The chemical problem at this site is how to bind a surface that is rich in positive charge yet partly nonpolar. The target is an Arm DNA-binding domain-containing protein from Bacteroidales, and its strands display arginines and lysines beside leucine, valine and tyrosine. The binder is a helical miniprotein of 75 residues. All structures and outcomes here are computed, and none has been tested by experiment.

Target sequence: MKSTFRILFYVKRDKQKSDGTLPIMCRITIDGQPSRFNTKMSINPKIWDAKTAVAIGKSNEAIEVNALLNEIKTSIHNVYHDLQTKENNVNAERVKNIFLGIDGKNGKIDPLKTEESAPLKLCVQNSQKLSSVSGS

Starting binder: NEILEKLEEMLRAIEKGEPISGISPEEFNPYAQYFPDKLFDAISNYLESGKWETLEAVFSKEEIREEFKKVIEEQ

In silico complex, binder last:
Amino acid sequence: MKSTFRILFYVKRDKQKSDGTLPIMCRITIDGQPSRFNTKMSINPKIWDAKTAVAIGKSNEAIEVNALLNEIKTSIHNVYHDLQTKENNVNAERVKNIFLGIDGKNGKIDPLKTEESAPLKLCVQNSQKLSSVSGS
Amino acid sequence: NEILEKLEEMLRAIEKGEPISGISPEEFNPYAQYFPDKLFDAISNYLESGKWETLEAVFSKEEIREEFKKVIEEQ
Repeated sequence: MKSTFRILFYVKRDKQKSDGTLPIMCRITIDGQPSRFNTKMSINPKIWDAKTAVAIGKSNEAIEVNALLNEIKTSIHNVYHDLQTKENNVNAERVKNIFLGIDGKNGKIDPLKTEESAPLKLCVQNSQKLSSVSGS
Repeated sequence: NEILEKLEEMLRAIEKGEPISGISPEEFNPYAQYFPDKLFDAISNYLESGKWETLEAVFSKEEIREEFKKVIEEQ
């Protein structure tokens, strides 16, 4: 029994922004079937290492991007694991849509999660809330 | 450079009508930044399955050749 689940972060060199940064995409592959989405982040190409799919160095830009990519990866793993306990035929499109908040219980859109509903924004909000939630 | 050499090697195999070989799917991942998403997916799928005909079912030899040449020129 062999099931494959892979997450790849990569940049789009044909879509360089005016400030010189490249948008970062996430590609999910399950059993050879890919899906992808725009992480809404971009990165200076000089610090992006395509072989390891991380930002290199100790700059704030590198640290912040890598932290958010790790949050995205963890969230996607959790979605994948949860779906595997419920379904036999988990595919990359379904994992992507659930992570993005498009594929809810009753269809492609989950209206119960509408306020700041994109999980990408929740990842950013959780990072910010950890810095202030306990001490204020 | 290493990217250019690998791309030229793959183009030579395509021009001979031979399957691309000598690169794993993981070794091909960094090239995602250079290719259209659909062509990258088709090549990656071939590398994983070993079934060259799956690539030719989606893209003609001319389309593949043209994209490789375009990427090579941009290096």

Each trial alters the parent, meaning the best design so far.

## Trial 1: Positions 25, 44 and 63

P25A, S44I and E63Q give a much poorer predicted binder, with no reliable docked structure. In the parent, P25 and E63 have no lasting target contact, while S44, on helix 3, grazes the target's R27. Isoleucine may be ill suited to that charged neighbor, or losing proline may alter helix 2.

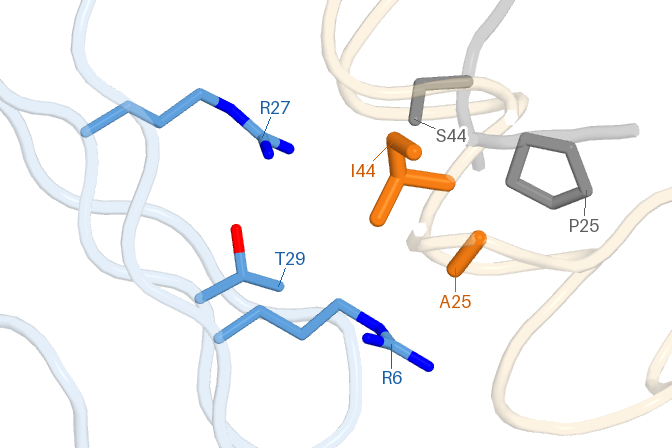
S44I and P25A near target R6, R27 and T29, with old side chains gray, new ones orange and target residues blue. Only one of the repeated predictions is pictured each time, with dashes for its possible hydrogen bonds; the text follows the consensus of the predictions, so the two can differ.

## Trial 2: Two glutamates

With E2D and E48G, the model finds binding far less likely. The parent's E2 forms a salt bridge with target K51, and E48 with target R6. Both disappear: aspartate has a shorter reach, and glycine has no side chain. The backbone hydrogen bond from binder Q33 to target R13 also goes, suggesting a wider shift.

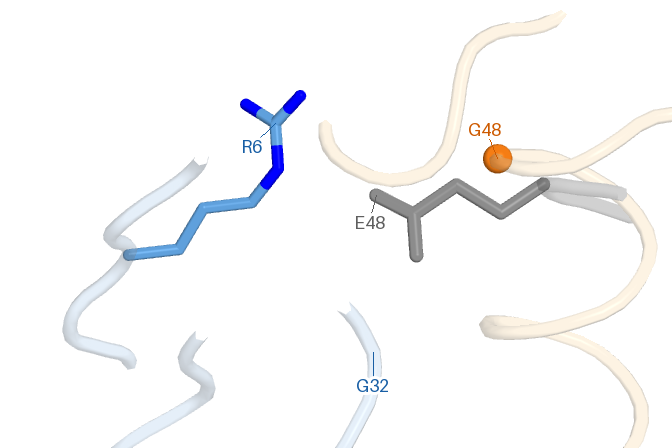
E48G beside target R6 and G32.

## Trial 3: Two polar side chains

Q33W and E48Q make a far poorer predicted binder, which the model cannot place confidently. Binder Q33, on helix 2, normally rests against target V11 and R13 and hydrogen-bonds to R13. Tryptophan may be too bulky there, while glutamine at 48 lacks the charge that pairs with target R6.

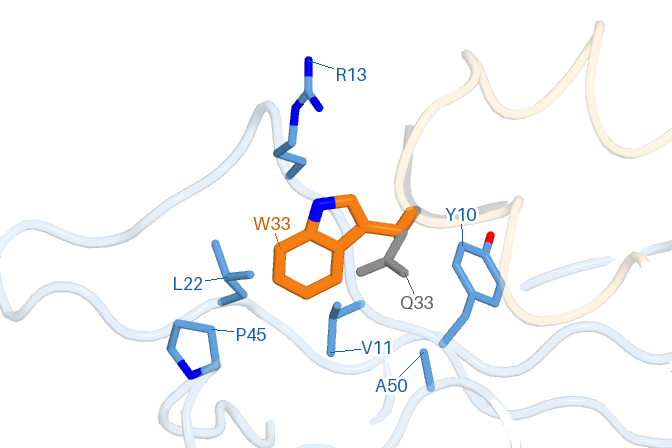
Q33W among target Y10, V11, R13 and A50.

## Trial 4: One face of helix 3

The variant carrying F40Q, S44M and E48Y is much less likely to bind, by the model, and its placement is uncertain. The parent's F40 lies against target L8 and R27, a nonpolar contact that glutamine probably replaces poorly. The other substitutions add bulk near target R27 and remove the acid facing R6, so the cause is unresolved.

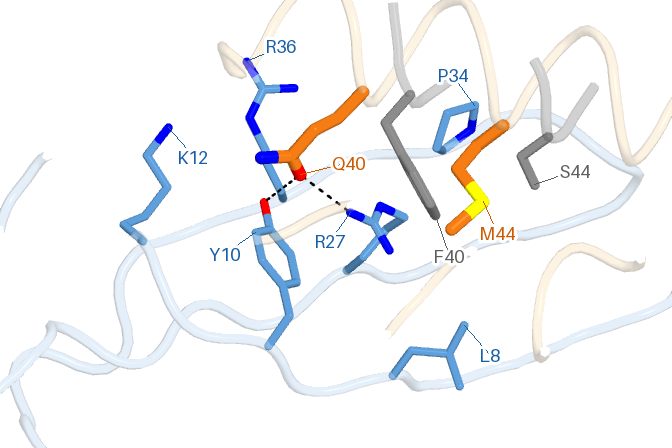
F40Q and S44M near target L8, Y10, R27 and R36.

## Trial 5: Positions 40, 45 and 48

F40A, N45Q and E48D also yield a much poorer predicted binder, without a dependable complex. Alanine removes the ring that covers target L8, and aspartate may fall short of target R6. N45 only brushes target G32, so lengthening it seems a less likely cause.

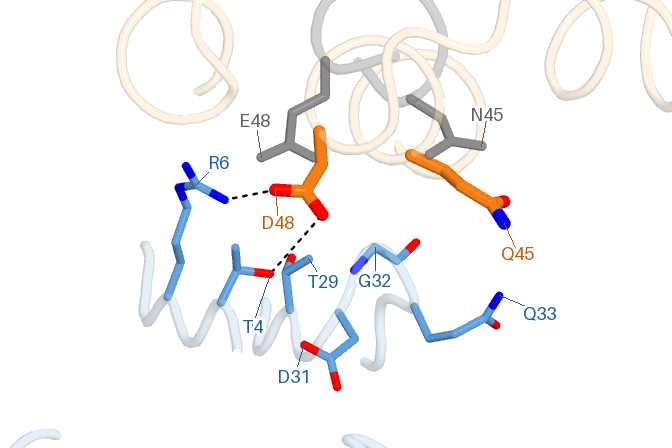
E48D and N45Q near target R6, D31 and G32.

## Trial 6: Larger nonpolar residues

After P30M and F40W, binding is far less likely in the model. Tryptophan keeps the contacts with target L8 and R27 and adds Y10. However, methionine touches only target K51, where proline also touched A50. Binder Q33 loses its backbone bond to target R13, and E48 its salt bridge to R6. Added bulk may displace the binder, costing more than the new contact repays.

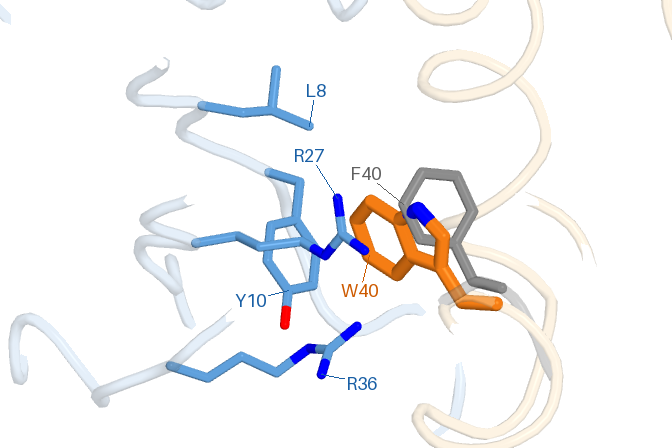
F40W beside target L8, Y10, R27 and R36.

## Trial 7: Helices 1 and 2

E2P, E8T and N29G produce a poorer predicted binder. Proline gives up the salt bridge to target K51, and position 8 has no steady contact either way. Glycine only skims target L8, against which N29 was seated. Binder Q33 again loses its backbone bond to target R13, perhaps because glycine loosens helix 2.

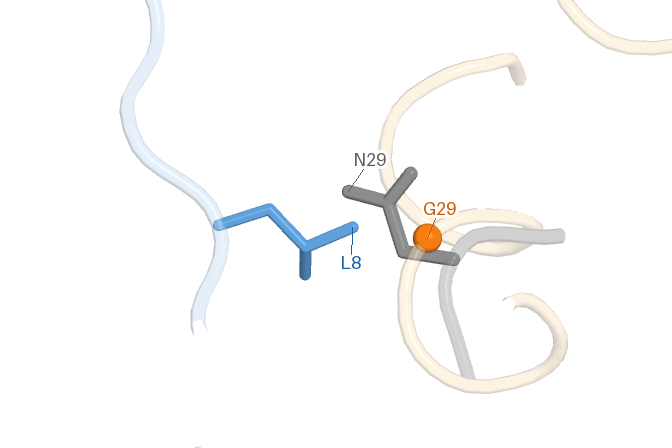
N29G next to target L8.

## Trial 8: Positions 3, 44 and 45

I3L, S44D and N45Y give a better predicted binder, which becomes the parent. Where serine merely grazed target R27, aspartate forms salt bridges with both R6 and R27. Tyrosine settles against target G32, whose lack of a side chain leaves room for a ring. Position 3 makes no steady contact before or after. The new charge pairing and packing plausibly explain the gain, though neither is tested alone.

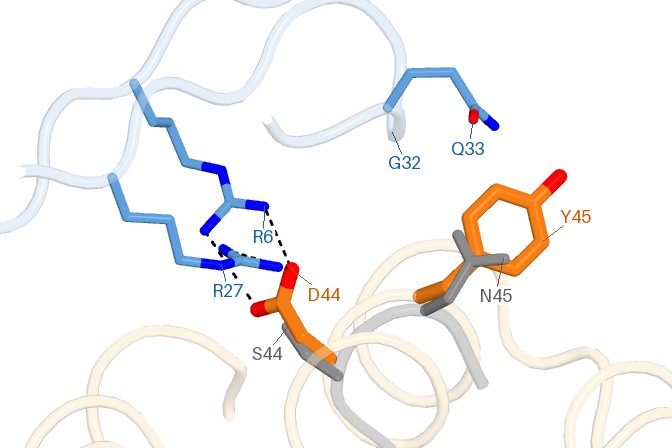
S44D and N45Y with target R6, R27, G32 and Q33.

## Trial 9: Charges on helix 3

By the model, F40K with D44E is far less likely to bind, and no convincing complex emerges. Lysine replaces the ring on target L8 and brings positive charge near R27. Glutamate keeps the charge of D44, but its extra length may spoil the pairing with target R6 and R27.

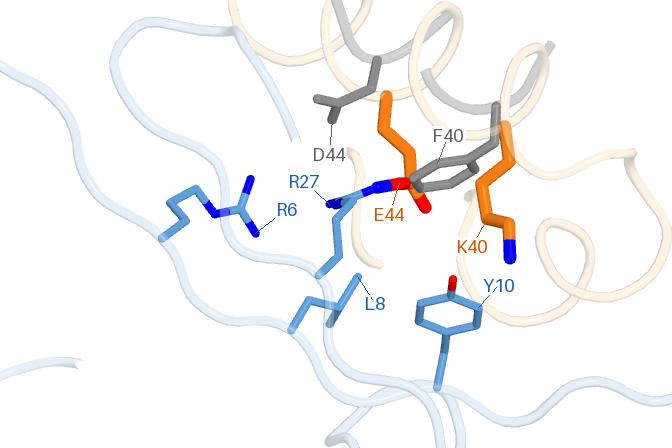
D44E and F40K near target R6, L8, Y10 and R27.

## Trial 10: Two loop positions

F35L and Q75N make a better predicted binder, and both pass into the new parent. F35 has no steady target contact, and leucine only brushes target K12. The terminal residue 75 makes no lasting contact in either form. These contacts do not explain the improvement.

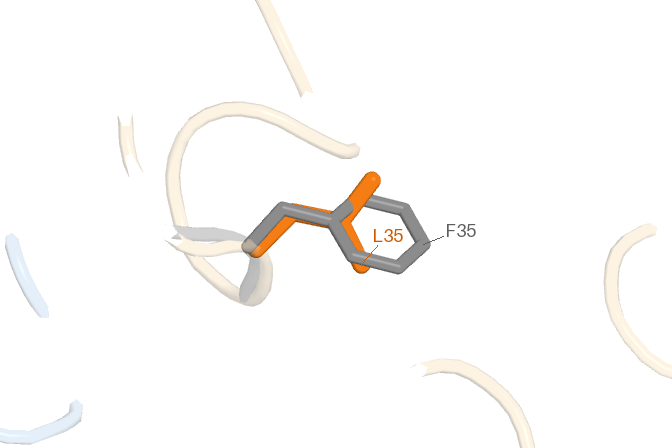
F35L, with no target residue close enough to be drawn.

## Trial 11: Along helix 2

Combining N29S, P30S and Q33Y leaves a much poorer predicted binder with no trustworthy placement. In the parent, these residues cover target L8, A50 and K51, and V11 and R13, respectively. The serines offer less packing surface, and tyrosine may not reproduce glutamine's hydrogen bonding to target R13.

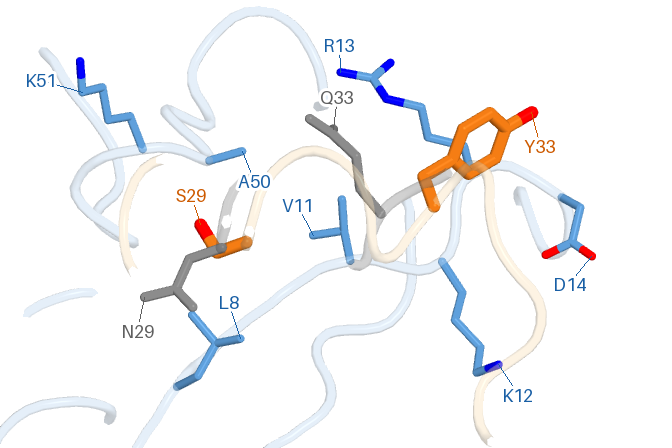
Q33Y and N29S near target L8, V11, R13 and K51.

## Trial 12: Positions 2, 29 and 48

E2P, N29D and E48Y leave the design about as likely to bind, by the model, so the parent stays. The salt bridges from E2 to target K51 and from E48 to target R6 are lost. However, D29 pairs with R6 while still touching L8, and Y48 lies against target T4, D31 and G32. Gains may offset losses, and neither glutamate is indispensable in this setting.

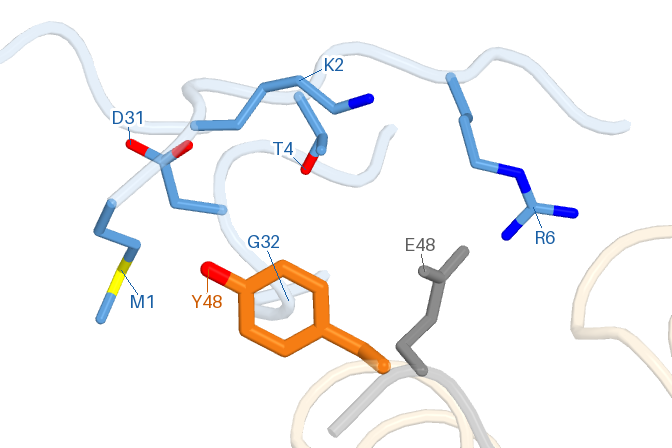
E48Y near target T4, R6, D31 and G32.

## Trial 13: Positions 34, 35 and 40

A far poorer predicted binder results from Y34F, L35N and F40W, and its docking is unreliable. Y34, which rests on target R13, loses its hydroxyl, and the loop residue near target K12 turns polar. As in trial 6, tryptophan may crowd the space by target L8 and R27, though other substitutions accompany it both times.

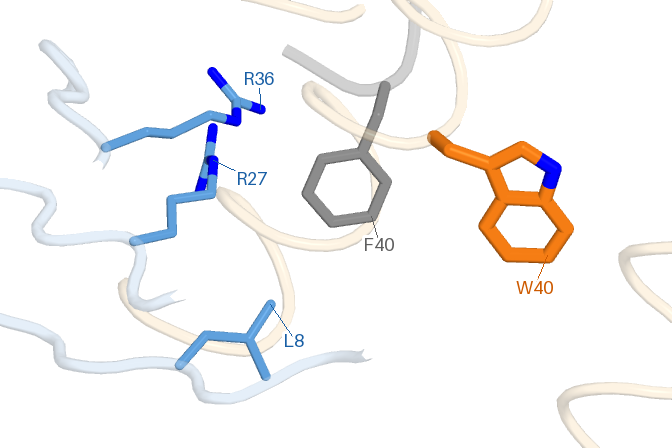
F40W near target L8, R27 and R36, with the variant laid onto the parent's pose.

## Trial 14: Positions 2, 29 and 45

E2S, N29I and Y45M make binding much less likely, according to the model. Isoleucine still contacts target L8, but serine loses the bridge to target K51, and methionine fails to keep tyrosine's contact with G32. Binder D44 also loses its salt bridge to target R6, suggesting that helix 3 sits differently.

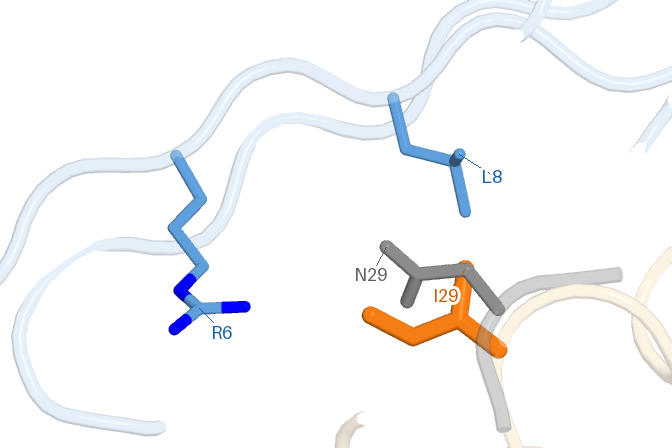
N29I beside target R6 and L8.

## Trial 15: Positions 25, 37 and 48

P25L, D37T and E48D give a much poorer predicted binder that the model cannot dock with confidence. The parent's D37, on helix 3, hydrogen-bonds to target Y10 and forms salt bridges with K12 and R36. Neutral threonine cannot supply that charge. Replacing P25, which grazes target R6, and shortening E48, which pairs with it, may also contribute.

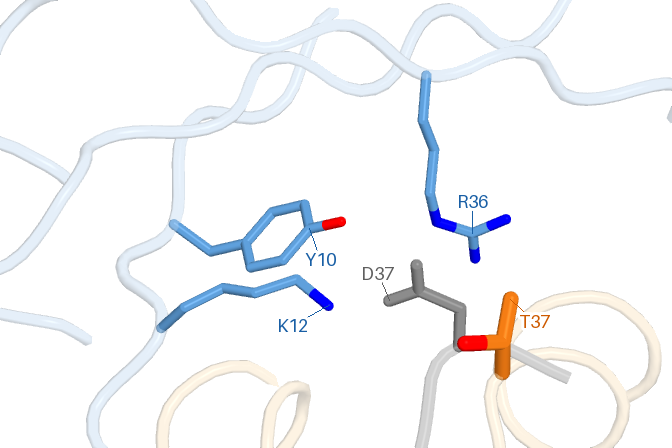
D37T among target Y10, K12 and R36.

## Trial 16: Positions 29, 37 and 45

With N29L, D37N and Y45A, the design is far less likely to bind, by the model, and has no dependable pose. Asparagine resembles aspartate in shape but cannot form salt bridges with target K12 and R36. Charge therefore seems important at 37, although leucine also changes the side chain on target L8 and alanine removes the ring on G32.

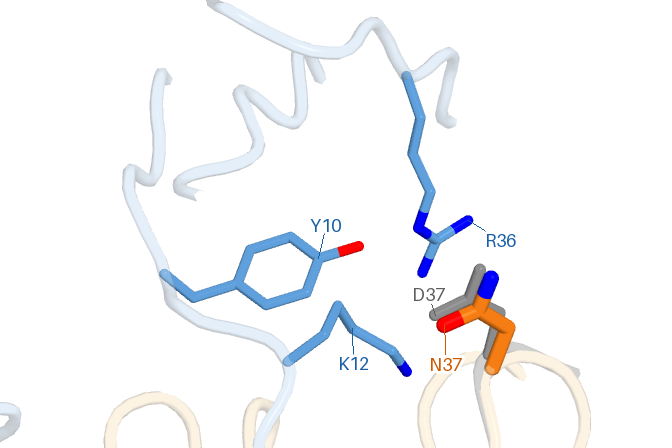
D37N near target Y10, K12 and R36, with the variant overlaid on the parent's pose.

## What the predictions favor

The best design comes from trial 10 and carries I3L, F35L, S44D, N45Y and Q75N. It is a far better predicted binder than the start, with a confidently modelled interface.

Final binder: NELLEKLEEMLRAIEKGEPISGISPEEFNPYAQYLPDKLFDAIDYYLESGKWETLEAVFSKEEIREEFKKVIEEN

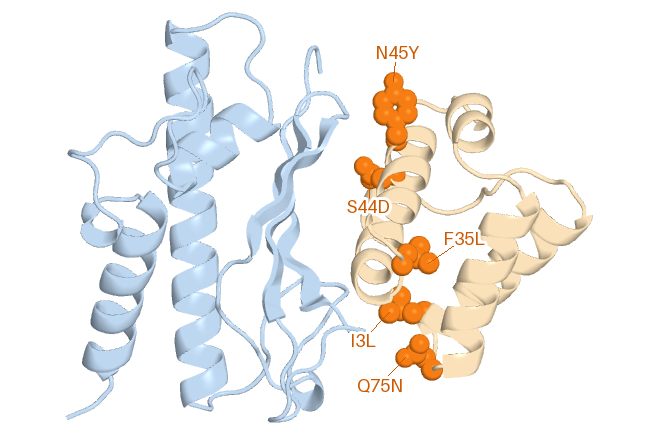
The final complex, with the target pale blue, the binder pale orange and side chains that differ from the start as orange spheres.

The predictions favor an acidic face on helix 3. Binder D37 pairs with target K12 and R36, D41 with R27 and R36, and D44 with R6 and R27. Among these acids, binder F40 covers target L8 and R27, and Y45 lies on G32. Binder E48 and E2 add bridges to target R6 and K51, but appear replaceable when other contacts compensate.

On helix 2, the predictions favor a close fit: binder N29, or possibly aspartate, on target L8, P30 on A50 and K51, A32 on Y10, and Q33 and Y34 on R13, with the Q33 backbone hydrogen bond intact.

Because every trial combines substitutions, the cautions are inferences. The predictions argue against neutralizing binder D37, replacing F40 with a smaller, larger or polar residue, putting an aromatic at 33, or removing the ring at 45.